Target, Replication factor A protein 3: MEHRTPRVNSARMTSYLGQTVRLTVKVIKLQGSTALVETSDGGQVEVKLVPDANVTDTYVEFIGQVTDAQSLNMLIVTNLGSDVDLKLVDGVVEMMHAHPTIFM

Starting minibinder: MISAEEVETFLEFFRRLARRELPGLAERLVAEAREVLRREGPEAAIRALRAKKPPSPLFRLFQ

Predicted complex (target, then binder):
């Protein structure tokens, strides 16, 4: 049985405290060991990076553990380039949560 | 019940993300899922796409 890693936005972060999620974001600022990011619903989240995290693109997907409503501890990052539509991403986040028997 | 509009949103998301890693395959999978959507409805379309199991970690959409 494979585990699912739900896709979230800022509004849903508190529902997943302590759990591992997927967060698709625009990188706003790299601050040494953290990144400030914009989420699909327009919120801001601080991501604690691992050493040697390879954050190179404007848009990335983090897989990580939710530590509070605006914080994530990174596990994996995937660079997504510069051509991502966050409104489309947010629509998918909300659709997946509306249909958990299909997507979760 | 998931709607056809919701499925079209998901298919567009999948198409755009899958194009980076699976460019020809993404367009074909979306076209096939749209055909299933038309013939059999929205849940069948999602199941058909899920059954293709695209090999990218970015597109491990439901397991």
């Amino acid at each position: 049985m494979e585990h699912r890693t739900p896709r979230v936005n800022s509004a849903r972060m508190t529902s997943y405290l302590g759990q591992t999620v997927r967060l698709t974001v625009k990188v706003i600022k790299l601050q040494g060991s953290t990144a400030l990011v914009e989420t699909s619903d327009g919120g801001q989240v601080e991501v604690k990076l691992v050493p040697d995290a390879n954050v190179t693109d404007t848009y990335v997907e983090f897989i990580g553990q939710v530590t509070d409503a605006q914080s994530l501890n990174m596990l994996i990052v995937t660079n997504l380039g510069s051509d991502v539509d966050l409104k489309l991403v947010d629509g998918v986040v909300e659709m997946m949560h509306a249909h958990p028997t299909i997507f979760m | 019940m998931i709607s056809a509009e919701e499925v079209e949103t998901f298919l567009e998301f999948f198409r755009r993300l899958a194009r980076r890693e699976l460019p020809g395959l993404a367009e074909r999978l979306v076209a096939e899922a749209r055909e299933v959507l038309r013939r059999e409805g929205p849940e069948a379309a999602i199941r058909a796409l899920r059954a293709k199991k695209p090999p990218s970690p970015l597109f491990r959409l439901f397991q």

All structures and binding effects described here are computed predictions, and none has been measured.

## Candidate 1

The binder edits p.Glu12Pro and p.Leu58Tyr are together predicted to be severely damaging relative to the starting design. Beforehand, Glu12 only grazes target Leu88 and Leu58 has no persistent contact; afterwards, the binder cannot be placed reliably. Proline may disrupt helix 1, although the tyrosine in helix 4 could also contribute.

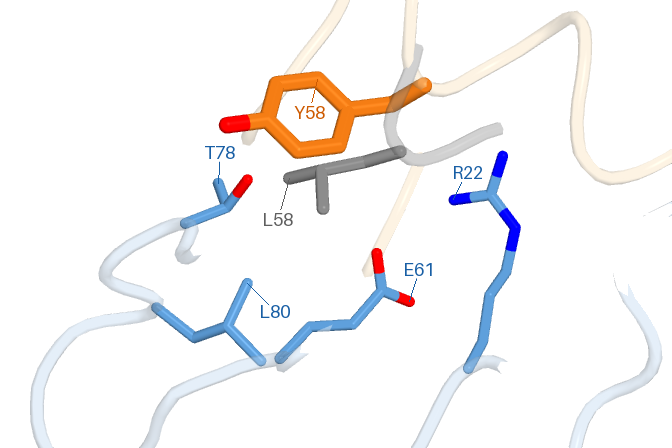
Edit p.Leu58Tyr overlaid on the earlier pose, with the old side chain gray, the new one orange, and target Arg22, Glu61, Thr78 and Leu80 blue. Here and below, any dashes link polar atoms that lie close in one sampled model; the description keeps to bonds found in a majority of the models.

## Candidate 2

Combining p.Ile2Arg with p.Gln63Asn is predicted to be highly damaging. Ile2, in the N-terminal loop, rests against target His99, Ile102 and Phe103, while Gln63 meets target Glu2. The candidate has no dependable pose, plausibly because charged arginine suits the largely nonpolar patch poorly.

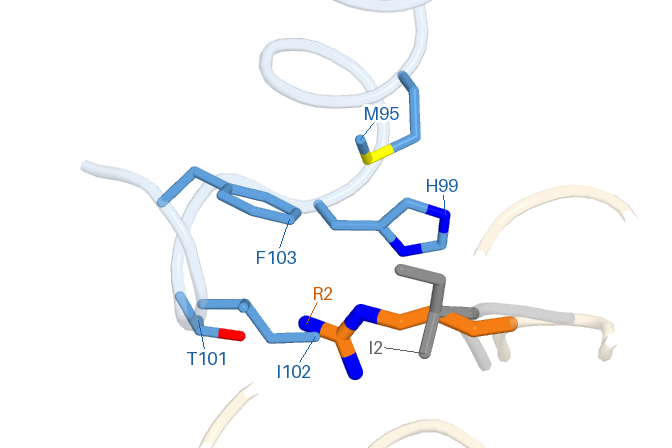
Edit p.Ile2Arg overlaid on the earlier pose, near target His99, Ile102 and Phe103.

## Candidate 3

The pair p.Phe10Asn and p.Leu61Ser is predicted to be strongly damaging. Phe10 extends from helix 1 onto target Met95, Met96 and Phe103, whereas Leu61 only brushes target Arg7. Both become smaller and polar, probably removing hydrophobic packing, and no clear binding mode remains.

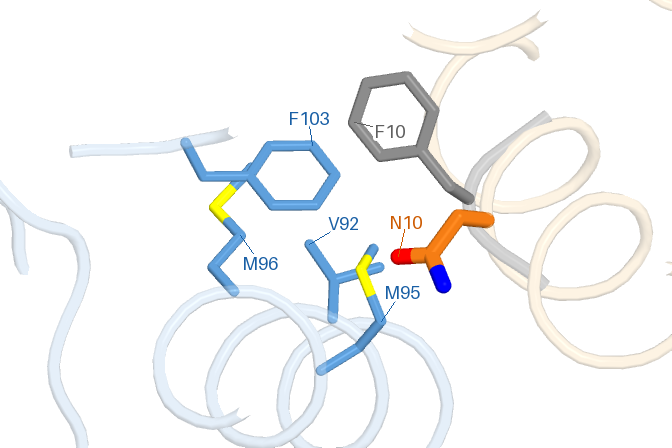
Edit p.Phe10Asn overlaid on the earlier pose, with target Val92, Met95, Met96 and Phe103.

## Candidate 4

Together, p.Glu6Ile and p.Pro57Glu are predicted to be severely damaging. Glu6 in helix 1 lies against target Met95 and hydrogen-bonds to target His99; Pro57 has no stable contact. Isoleucine cannot form that side-chain bond, which may partly explain why the binder's placement becomes uncertain.

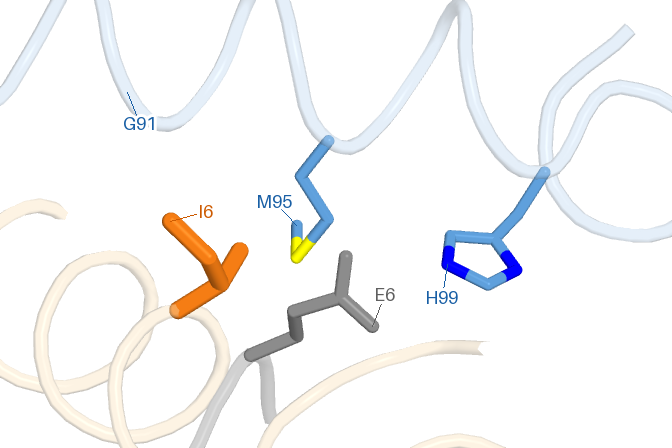
Edit p.Glu6Ile beside target Gly91, Met95 and His99.

## Candidate 5

The edits p.Phe13Asn and p.Leu25Glu are predicted to be advantageous, and both are carried forward. Phe13 in helix 1 contacts target Arg7, Leu88, Val89 and Val92, whereas Asn13 only skims target Leu88, Gly91 and Val92. The pose shifts: binder Leu17 settles against target Asp85, Leu88 and Val89, and binder Arg20 loses its packing with target Leu80. Removing the ring may let the helix reseat, but an effect of position 25, which has no lasting contact in either form, cannot be excluded.

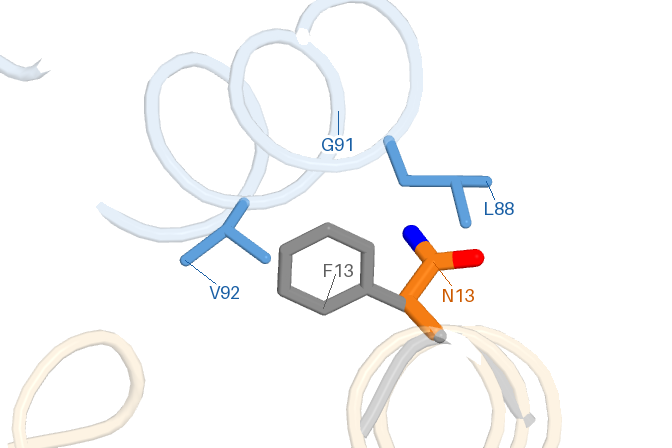
Edit p.Phe13Asn with target Leu88, Gly91 and Val92, the old binder superposed on the new pose.

## Candidate 6

Adding p.Leu17Asn and p.Arg20Leu to the best design so far is predicted to be damaging. Asn17 keeps target Leu88 and hydrogen-bonds to the backbone of target Asp85, but loses target Val89. Leu20 still meets target Asp83, without a complementary charge. These helix 1 changes seem to outweigh packing gained elsewhere.

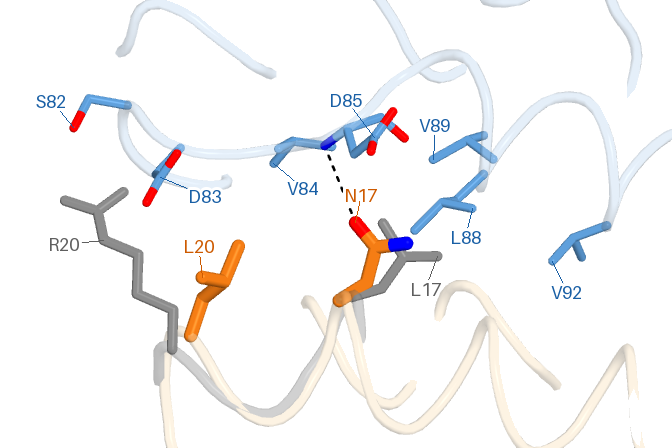
Edits p.Leu17Asn and p.Arg20Leu near target Asp83, Asp85, Leu88 and Val89.

## Candidate 7

With p.Ile2Phe and p.Asn13Val, the predicted effect is highly damaging. Ile2's fit against target His99, Ile102 and Phe103 and Asn13's light contacts give way to an unresolved pose. The ring may be too bulky, or β-branched valine may suit helix 1 poorly.

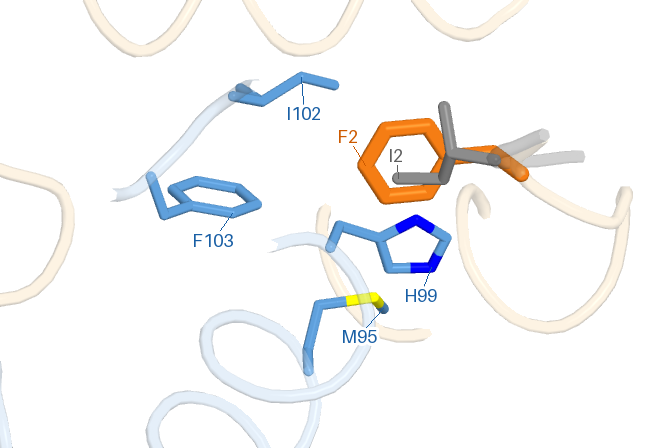
Edit p.Ile2Phe beside target Met95, His99, Ile102 and Phe103.

## Candidate 8

The combination of p.Ile2Met and p.Glu6Ile is predicted to be damaging. Met2 lets go of target His99, Ile102 and Phe103. Ile6 touches target His99 and Phe103 but lacks glutamate's hydrogen bond, so its nonpolar contact apparently fails to replace what is lost.

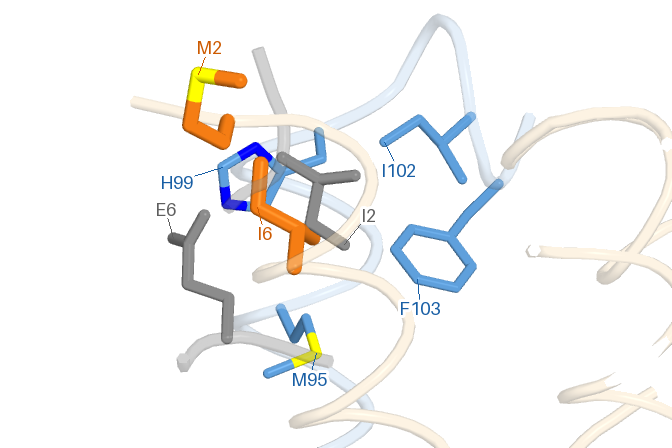
Edits p.Glu6Ile and p.Ile2Met with target Met95, His99, Ile102 and Phe103.

## Candidate 9

Jointly, p.Leu22Ala and p.Ser56Arg are predicted to be advantageous, and both join the best design so far. Neither loop position contacts the target steadily, before or after. Binder Asn13 gains packing with target Leu88, and binder Leu61 with target Leu80, while binder Leu17 loses target Asp85 and Val89. The benefit is presumably indirect, and the contacts do not clearly explain it.

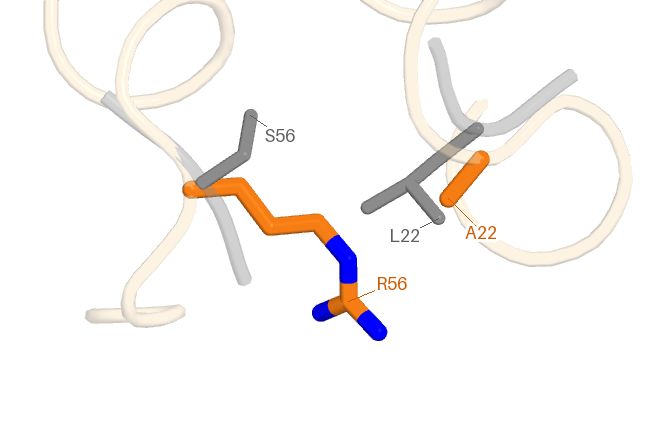
Edits p.Leu22Ala and p.Ser56Arg, with no target residue near enough to draw.

## Candidate 10

Introducing p.Arg20Tyr and p.Leu58Phe is predicted to be strongly damaging. Tyr20 trades a salt bridge with target Asp83 for a hydrogen bond to its backbone. Phe58 meets target Val84 instead of Leu80, and binder Pro57, Leu61 and Phe62 lose their earlier packing partners. Both the lost charge pair and the rearranged helix 4 contacts may matter.

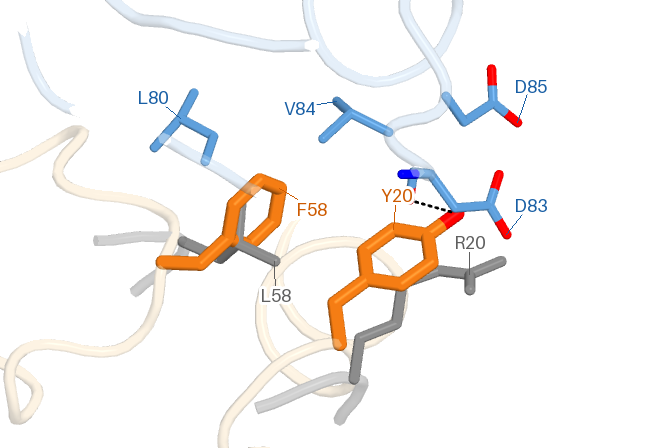
Edits p.Arg20Tyr and p.Leu58Phe near target Leu80, Asp83, Val84 and Asp85.

## Candidate 11

The edits p.Ile2Leu and p.Leu58Phe are predicted to be severely damaging. Leu2 retains target His99 and Ile102, and Phe58 keeps target Leu80 while adding Val84. Binder Leu61 again loses target Leu80, perhaps crowded by the ring, though the contacts hardly account for so large an effect.

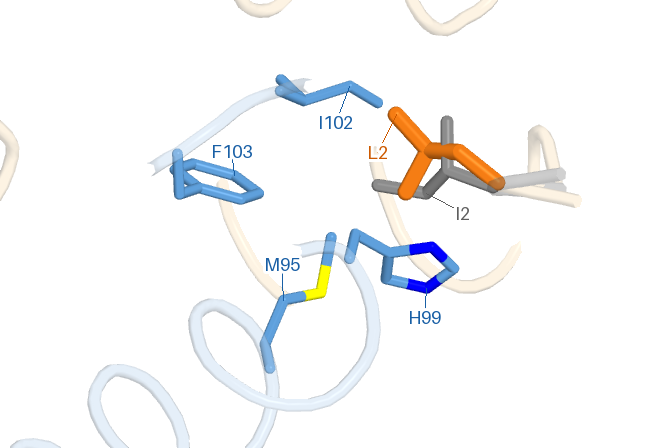
Edit p.Ile2Leu beside target Met95, His99, Ile102 and Phe103.

## Candidate 12

Pairing p.Asn13Ser with p.Leu58Met is predicted to be highly damaging. The binder adopts a different pose: position 13 moves from target Leu88 to Met95, and position 58 from target Leu80 to Leu88 and Val92. Leucine's shape may help locate helix 4, but neither edit is tested alone.

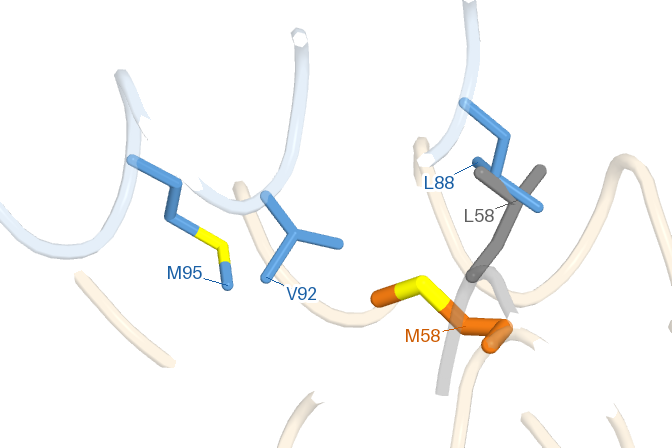
Edit p.Leu58Met with target Leu88, Val92 and Met95, the old binder superposed on the new pose.

## Candidate 13

For p.Arg16Glu with p.Arg47Ala, the predicted effect is strongly damaging. Arg16 only grazes target Leu88, and Arg47 target Thr101 and Ile102; their replacements make no regular contact. The pose shifts, and binder Ile2, Glu6 and Asn13 lose packing. Reduced positive charge may matter, but the arginines' faint contacts explain little.

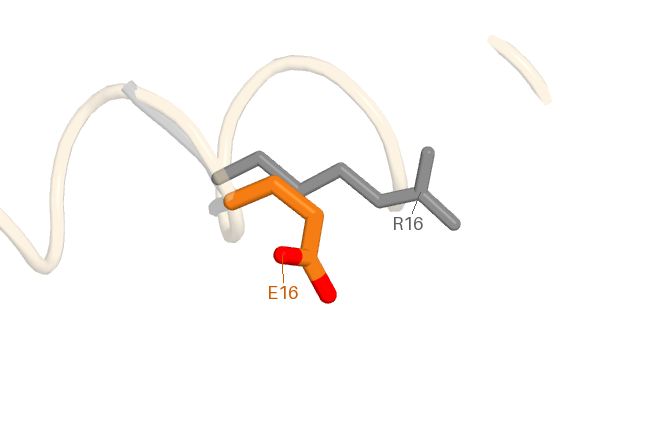
Edit p.Arg16Glu, the old binder superposed on the new pose, with no target residue near enough to draw.

## Candidate 14

Together, p.Glu6Pro and p.Phe62Ile are predicted to be severely damaging. Glu6 hydrogen-bonds to target His99 and Phe62 lies against target Val92, but the edited binder finds no reliable placement. Proline removes the bonding group and may distort helix 1, while isoleucine lacks the ring's reach.

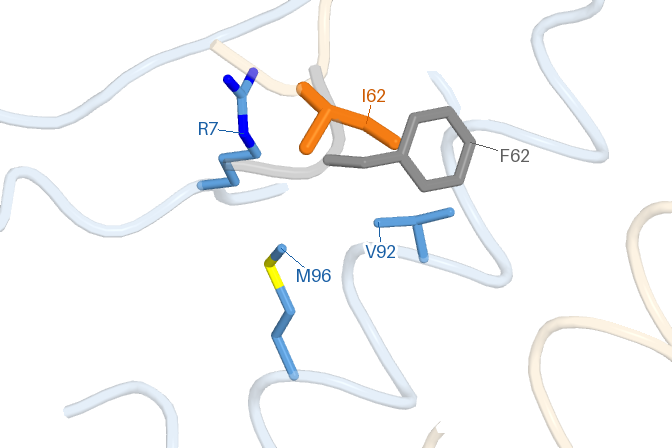
Edit p.Phe62Ile near target Arg7, Val92 and Met96.

## Candidate 15

In helix 1, p.Leu17Phe and p.Ala18Val are predicted to be highly damaging. Phe17 adds target Val84 and Val89 to the existing Leu88 contact, while position 18 stays without a steady partner. Binder Leu61 loses target Leu80, suggesting that extra bulk here disturbs helix 4 packing.

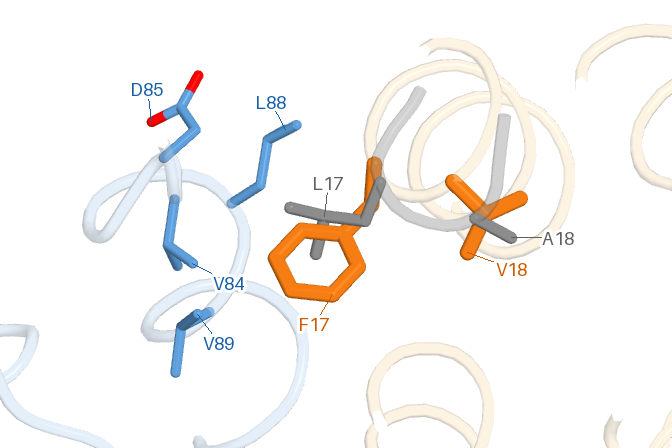
Edits p.Leu17Phe and p.Ala18Val with target Val84, Asp85, Leu88 and Val89.

## Candidate 16

The pair p.Asn13Asp and p.Arg60Leu is predicted to be tolerated, with essentially no change, and is not carried forward. In a different pose, Asp13 leaves target Leu88 for Met95 and a hydrogen bond to His99. Leu60 keeps the backbone hydrogen bond to target Arg7, packs against that residue, and removes a positive charge near target Arg22. These gains may be offset by the repositioning.

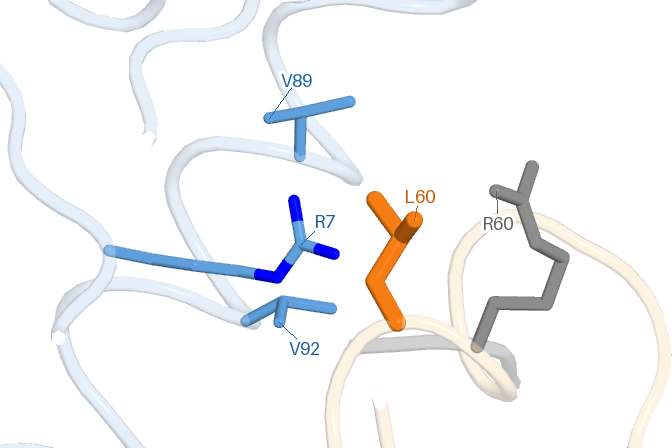
Edit p.Arg60Leu with target Arg7, Val89 and Val92, the old binder superposed on the new pose.

## Candidate 17

Combining p.Arg60Gly and p.Leu61Ile is predicted to be strongly damaging. Both positions lose their backbone hydrogen bonds to target Arg7, and Ile61 meets target Val92 instead of Leu80. Flexible glycine beside a β-branched residue may unsettle helix 4, outweighing any relief of repulsion from target Arg22.

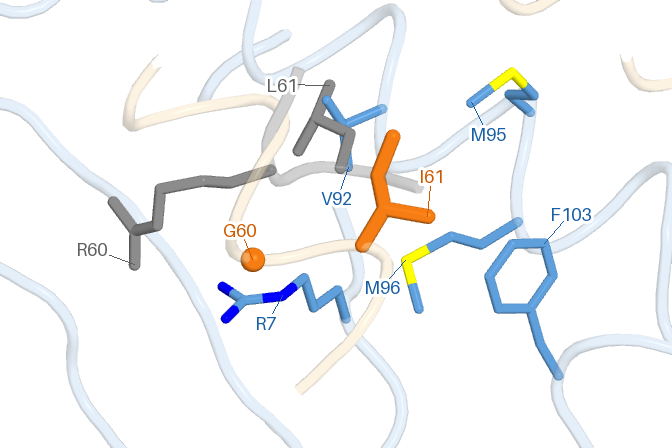
Edits p.Leu61Ile and p.Arg60Gly near target Arg7, Val92 and Met96, the old binder superposed on the new pose.

## Candidate 18

The edits p.Glu43Phe and p.Phe62Ile are predicted to be severely damaging. Glu43 in helix 3 rests on target Ile102, and Phe62 on target Val92; once they are replaced, the pose is undetermined. Candidate 14 shares p.Phe62Ile and fares similarly, which implicates the lost ring without isolating it.

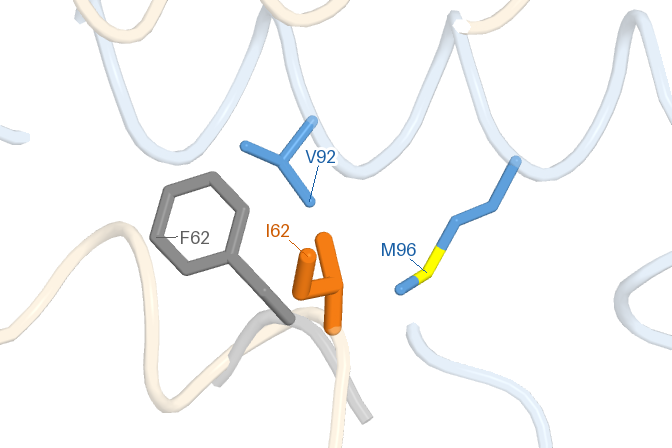
Edit p.Phe62Ile beside target Val92 and Met96.

## Final design and target preferences

The best design overall is candidate 9, carrying p.Phe13Asn, p.Leu22Ala, p.Leu25Glu and p.Ser56Arg. Together these are predicted to be strongly advantageous over the start, and the interface is modelled with confidence.

Final sequence: MISAEEVETFLENFRRLARREAPGEAERLVAEAREVLRREGPEAAIRALRAKKPPRPLFRLFQ

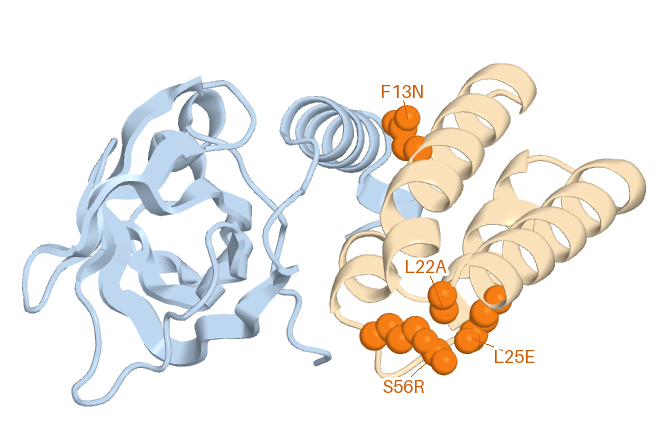
The final complex, with the target pale blue, the binder pale orange, and side chains that differ from the start as orange spheres.

The predictions favor hydrophobic cover for target Ile102 and Phe103, supplied by binder Ile2, Phe10 and Ile46. They also favor binder Leu17 against target Leu88, binder Leu58 and Leu61 against target Leu80, and binder Phe62 against target Val92. Polar links complete the interface: binder Glu6 to target His99, binder Arg20 to target Asp83, binder Arg50 to the backbone of target Ile102, and the binder backbone at positions 60 and 61 to target Arg7. At binder position 13, asparagine appears preferable to phenylalanine.

The predictions disfavor prolines in helix 1, aromatic rings at binder positions 17 and 58, and replacement of binder Ile2, Glu6, Phe10, Arg20 or Phe62. Extra contacts alone do not ensure a predicted gain, particularly when binder Leu61 leaves target Leu80. Because all edits come in pairs, these single-position preferences remain inferences.